The target was ribonuclease P protein component 1 from Thermoplasma volcanium.

Target sequence: MIYISEFIGRHVEVIQSSNRYDVGISGQVSFETKNTFEITKGTGKVIVPKEGRIFTFDGKFKVDGSLINYRPEDRLREYRKILKKLGGN

Starting minibinder: SIEEILIARLLELGLVYARWYKEGKIKSAKNLLDRLERHINAMIYLAKKDKDLKKYAKKFKKLKKLIKKAKKVAKKGKDASDEIEKLKDYASQ

Predicted structure:
Amino acid sequence: MIYISEFIGRHVEVIQSSNRYDVGISGQVSFETKNTFEITKGTGKVIVPKEGRIFTFDGKFKVDGSLINYRPEDRLREYRKILKKLGGN
Amino acid sequence: SIEEILIARLLELGLVYARWYKEGKIKSAKNLLDRLERHINAMIYLAKKDKDLKKYAKKFKKLKKLIKKAKKVAKKGKDASDEIEKLKDYASQ
């Protein structure tokens, strides 16, 4: 299940965003906070909010950033809550 | 299983450590070891509270010891990749 996986080191792309300027931002996830990813490409890096964005990871896993507003370790601690949100309505 | 997912996630961090160290991103690689420790602490927390994970508590505590050894190596300014391989080997048992 990608939603509770480790994102650091994966290739990421923003494919939808409430902020149009974020669409197409891509690179490697270099850091994660509760509310953001740090995405690095070449010598540049950019901090992108999770909320309101749809990401792909490794060119195949689609993730709704609004469902993962957790610190990385809290995504682990709260994994049953996350799985419930994905399976629930 | 959820244990297998948590282990795979831990091992993915270990692989990123080795890659970033080889790329010369030493500070970033050292920070991943702190991330690894936070990760295993969360797994140990779950082993105390989650019925599906309770039986892995001993395994997770051993993994934490291996992660702490890796952090000690990194604090001496050395590459902890051998320690990460030991972590990988034990985690796969």
């Amino acid at each position: 299940m990608i939603y509770i996986s480790e994102f650091i080191g994966r290739h990421v792309e923003v494919i939808q965003s409430s902020n149009r300027y974020d669409v197409g931002i891509s690179g490697q996830v270099s850091f994660e906070t509760k509310n953001t990813f740090e995405i690095t490409k070449g010598t540049g890096k950019v901090i992108v909010p999770k909320e309101g964005r749809i990401f792909t990871f490794d060119g195949k896993f689609k993730v709704d950033g609004s469902l993962i507003n957790y610190r990385p370790e809290d995504r682990l601690r709260e994994y049953r809550k996350i799985l419930k949100k994905l399976g629930g309505n | 299983s959820i244990e297998e997912i948590l282990i795979a996630r831990l091992l993915e961090l270990g692989l990123v450590y080795a890659r970033w160290y080889k790329e010369g991103k030493i500070k970033s690689a050292k920070n991943l070891l702190d991330r690894l420790e936070r990760h295993i602490n969360a797994m140990i927390y779950l082993a105390k509270k989650d019925k599906d994970l309770k039986k892995y508590a001993k395994k997770f505590k051993k993994l934490k010891k291996l992660i702490k050894k890796a952090k000690k190596v990194a604090k001496k300014g050395k590459d902890a990749s051998d320690e990460i391989e030991k972590l990988k080997d034990y985690a796969s048992q």

All structures and binding outcomes here were computed, and none was tested by experiment.

The first mutant combined R9L/L13R in binder helix 1 with H39L in helix 2. The original residues touched target S5, E6 and L76, respectively. If these substitutions were made, the prediction ran, the binder would bind worse. No reliable binding pose emerged, so the loss could not be traced to particular contacts. The starting design remained the baseline.

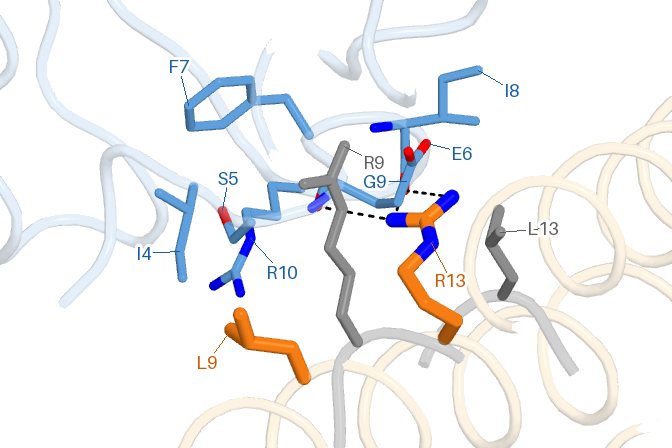
Binder R9L/L13R beside target I4 through R10, with old side chains gray, new ones orange and target residues blue. Only one of the repeated predictions is pictured each time, with dashes for its possible hydrogen bonds; the text counts only contacts that most of the models share.

A42Y/L46V/D52P changed helix 2, where A42 lay against target L76 and R77 and L46 against target R77 and Y79, and helix 3, where D52 paired with target R80. It was likely a setback, and was dropped. The complex could not be modeled with confidence, but tyrosine may have crowded the interface, or proline disturbed its helix.

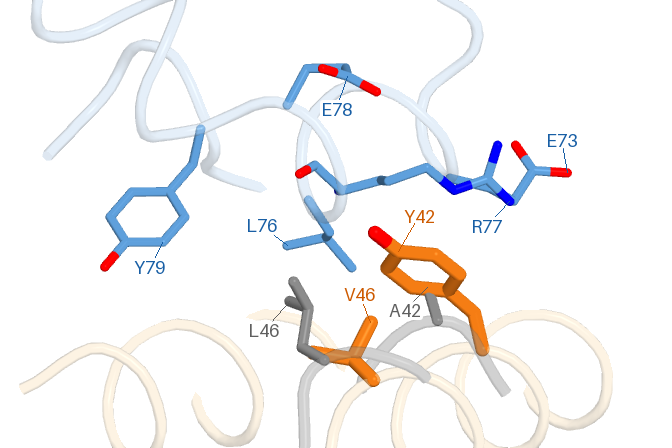
Binder A42Y/L46V near target L76, R77 and Y79.

A42Q changed only the alanine facing target L76 and R77. Against the baseline in predicted binding, the advantage went to the baseline. Glutamine's contacts were uncertain, but this result and the tyrosine mutant both suggested little room for a larger side chain.

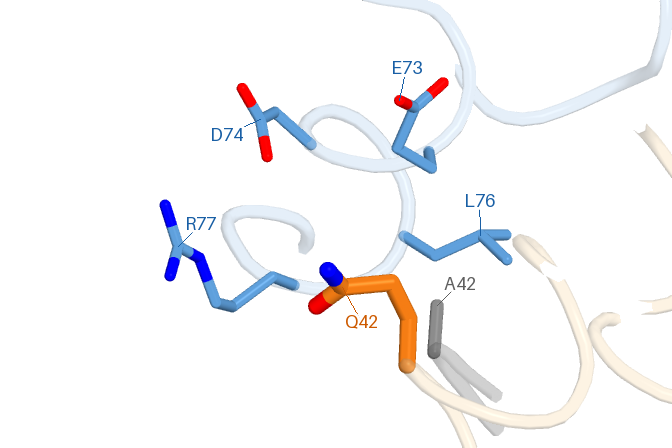
Binder A42Q near target E73, L76 and R77.

In R35L/H39I/D50Q, helix 2 gave up an arginine that paired with target E6 and touched I8 and P72, and the histidine on target L76. The binder's loop residue D50 had hydrogen-bonded to target Y79 and paired with R80. Seemingly, this mutant's predicted affinity was lower than the baseline's. It had no dependable pose, so lost salt bridges were only a possible cause.

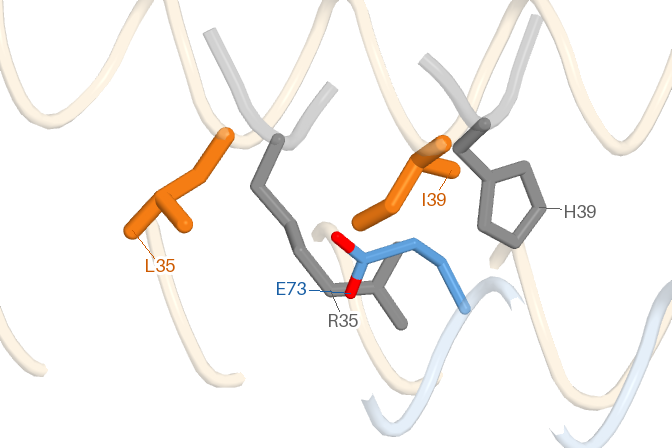
Binder R35L/H39I near target E73, with the old binder overlaid on the new pose.

W20F replaced a helix 1 tryptophan that rested on target I8 and hydrogen-bonded to Q28. This substitution tended to worsen predicted binding slightly and was not kept. The new ring could not be placed confidently, but phenylalanine lacks the indole NH, so the bond to target Q28 may have mattered.

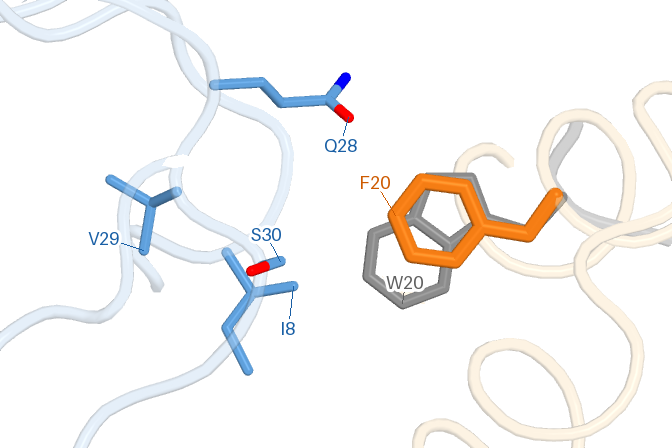
Binder W20F near target I8, Q28 and S30.

V16L/Y45F/D52N involved each of the first three helices, at residues that met target G9, R77 and R80, respectively. Mutant versus baseline in computed binding: equivalent, so the baseline stood. Leucine reached target I8, phenylalanine stayed on R77, and asparagine only grazed R80. Elsewhere, binder R38 gained a salt bridge to target E73 while binder E12 lost its bridge to target R10. Gains and losses perhaps canceled.

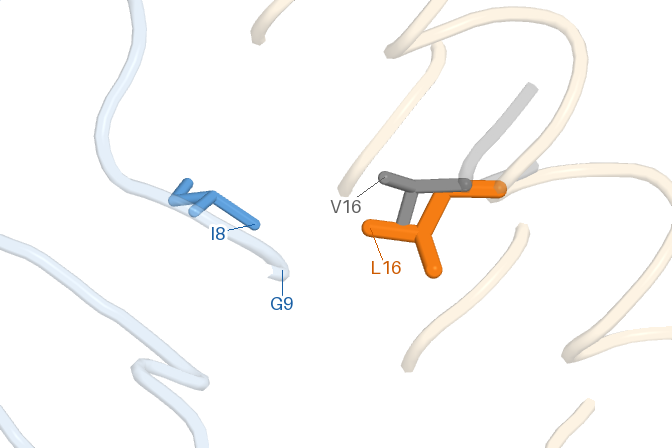
Binder V16L beside target I8 and G9.

L13R/A42Y/Y45E replaced the helix 1 leucine on target E6, the helix 2 alanine on L76 and R77, and the nearby tyrosine on R77. If these changes were made, binding was expected to be worse, and they were set aside. No trustworthy pose was available to explain it, though enlarging binder position 42 had again accompanied a loss.

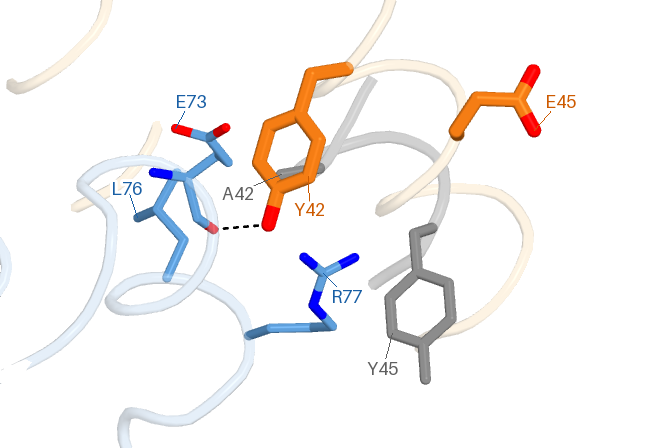
Binder A42Y/Y45E near target E73, L76 and R77.

I5M altered a helix 1 residue that leaned on target I4. It was likely a slight improvement in binding, by prediction, and became the baseline. Methionine kept that contact and also reached target M1, probably because its longer, flexible chain could cover more nonpolar surface.

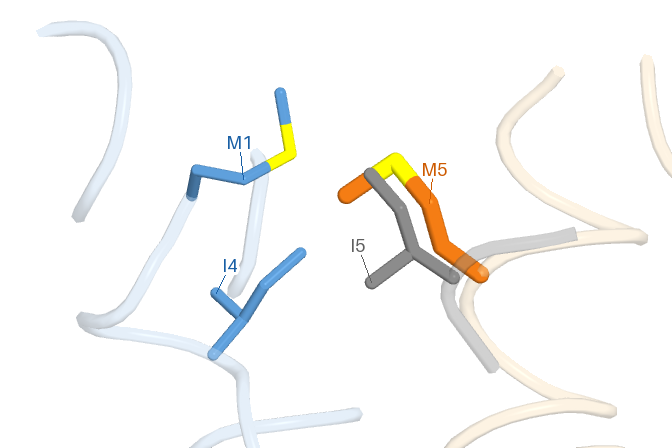
Binder I5M beside target M1 and I4.

Next came E12Q/R35Q/H39N. In the new baseline, E12 of helix 1 paired with target R10. On helix 2, H39 touched target L76, while R35 bridged to target E6 and E32, touched I8 and P72, and sat near the likewise positive R75. In predicted binding, the advantage went to the mutant by a wide margin, and all three substitutions were carried forward.

Binder Q12 now lay against target E6 and hydrogen-bonded to the I8 backbone. Binder Q35 touched target P72 and hydrogen-bonded to E73, while binder N39 stayed on target L76. Binder L13 also gained target I8, and binder R38 paired with target E73. Neutral amides may have suited this patch of mixed charge, supplying hydrogen bonds while easing repulsion from target R75, but no single substitution could be credited.

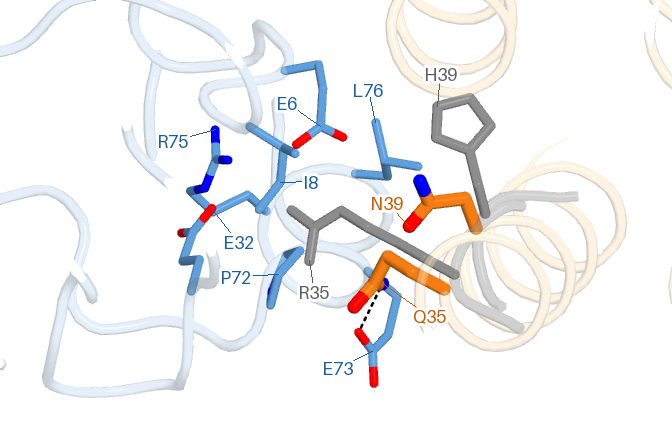
Binder R35Q/H39N among target E6, E32, P72, E73, R75 and L76.

N31K/D50E/Y56L changed the loop aspartate that engaged target Y79 and R80, along with residues in helices 2 and 3 that had no lasting target contact. Its computed affinity seemed slightly higher than the baseline's, and it took over that role. Binder K31 reached target F31, binder E50 lay along target R80 and kept the salt bridge while leaving Y79, and binder L56 still made no steady contact. Binder D52 lost its own bridge to target R80. The longer reach of lysine and glutamate might have explained the small net gain.

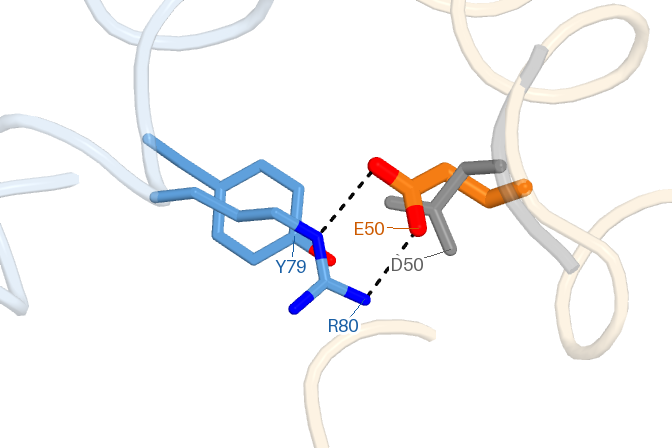
Binder D50E beside target Y79 and R80.

W20Y/K31V/N39W replaced the helix 1 tryptophan on target I8, Q28 and S30, and the helix 2 residues on target F31 and L76. This combination tended to worsen modeled binding greatly and was discarded. Tyrosine bonded to the target S30 backbone but lost I8 and Q28, and valine stayed on F31. Binder W39 spread across target S5, E6, P72 and L76, while binder R9 lost its hold on target I4 and S5. The bulky ring may have made its contacts at its neighbors' expense.

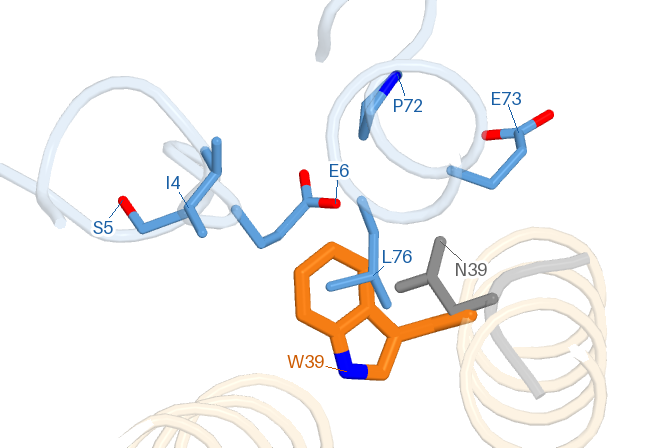
Binder N39W among target I4, S5, E6, P72 and L76.

I2L exchanged isomers at the start of helix 1, against target Y79. Mutant versus baseline in predicted binding: equivalent, and isoleucine was retained. Leucine touched the same ring, suggesting that branching mattered little there.

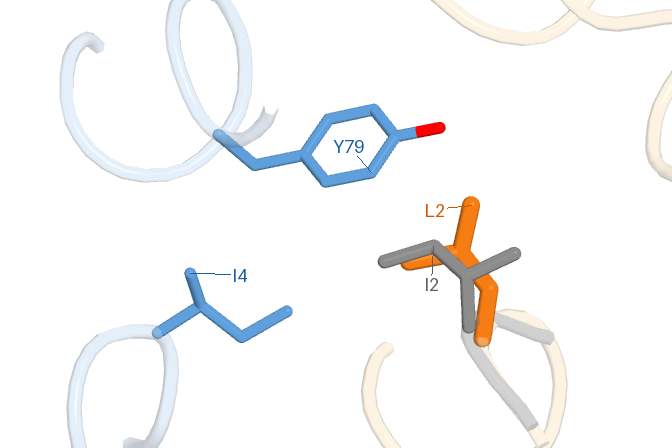
Binder I2L near target I4 and Y79.

In R9L/Q12N/Y45D, helix 1 gave up an arginine that by now hydrogen-bonded to the target backbone at I4 and P72, paired with E6 and touched S5 and L76. Binder Q12 had bonded to the target I8 backbone, and Y45 of helix 2 had rested on target R77. If these substitutions were made, binding was predicted to weaken, so the baseline held. Leucine kept only packing against target E6 and L76, and the shorter asparagine merely brushed R10. Aspartate formed a salt bridge with target R77, apparently too little to repay the lost polar contacts.

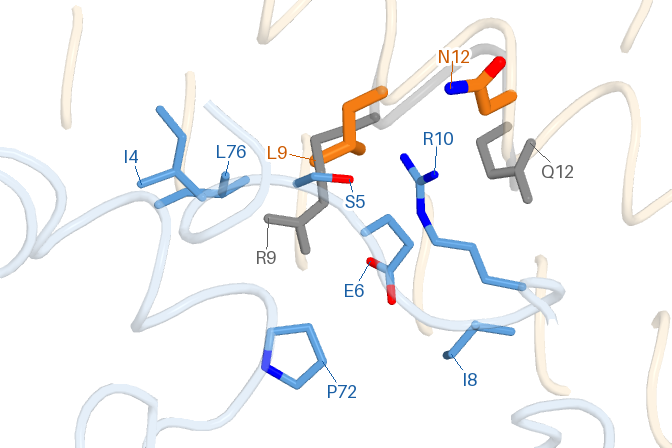
Binder R9L/Q12N among target I4, E6, I8, R10, P72 and L76.

K31W/L32K/E50W changed the helix 2 residues on target F31 and I8, and the loop glutamate paired with target R80. It was likely a large setback for modeled binding and was not adopted. Each new residue kept its predecessor's partner, with tryptophan 31 adding target I8 and lysine bonding to the target S30 backbone. However, the salt bridges to target R80 and E73 vanished, and binder W20 lost target I8 and Q28. Added bulk may have unseated that tryptophan.

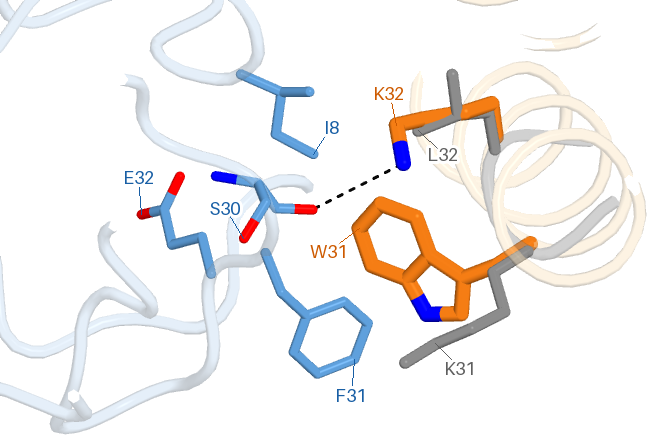
Binder K31W/L32K near target I8, S30, F31 and E32.

I67V shortened a helix 3 residue with no stable target contact. Against the baseline, predicted binding was a tie, and the baseline stayed. Valine also lay away from the target, which probably explained the result despite some shifted contacts elsewhere.

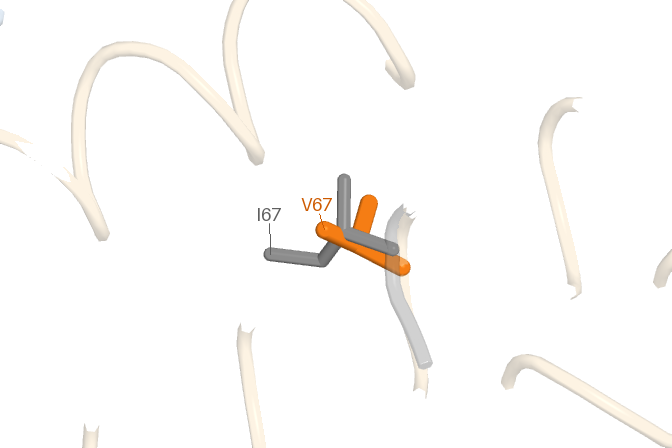
Binder I67V, with no target residue close enough to draw.

The best design overall carried I5M/E12Q/N31K/R35Q/H39N/D50E/Y56L. It had a confidently modeled interface and was predicted to bind far better than the start.

Final sequence: SIEEMLIARLLQLGLVYARWYKEGKIKSAKKLLDQLERNINAMIYLAKKEKDLKKLAKKFKKLKKLIKKAKKVAKKGKDASDEIEKLKDYASQ

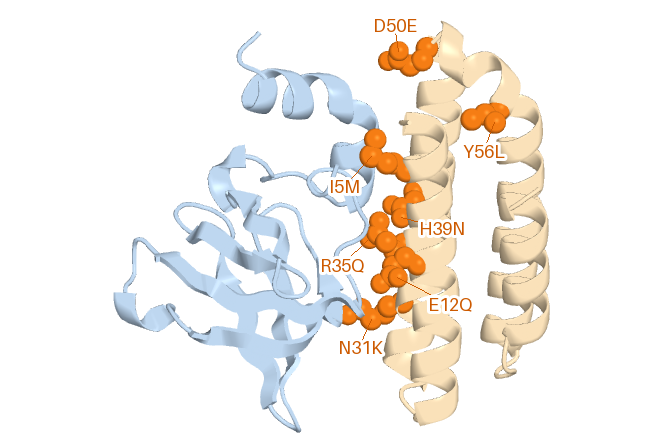
The final complex, with the target pale blue, the binder pale orange and side chains that differ from the start as orange spheres.

On binder helix 1, the predictions favored isoleucine or leucine at position 2 against target Y79, and methionine at 5 against target M1 and I4. They favored long polar residues, R9 and Q12, that reached the target backbone, and W20 bonded to target Q28. Binder L13, V16, W20 and L32 gave target I8 a nonpolar cover.

On helix 2, the favored set had K31 on target F31, neutral amides at 35 and 39 by target P72, E73 and L76, and R38 paired with target E73. A small residue at 42, an aromatic at 45 and leucine at 46 covered target L76, R77 and Y79, and an acidic loop residue at 50 met target R80.

The predictions disfavored enlarging binder A42 or replacing W20. On evidence from combined substitutions only, they also argued against nonpolar or bulky residues at binder positions 35 and 39, shorter side chains at 9 and 12, and losing the charge at 50.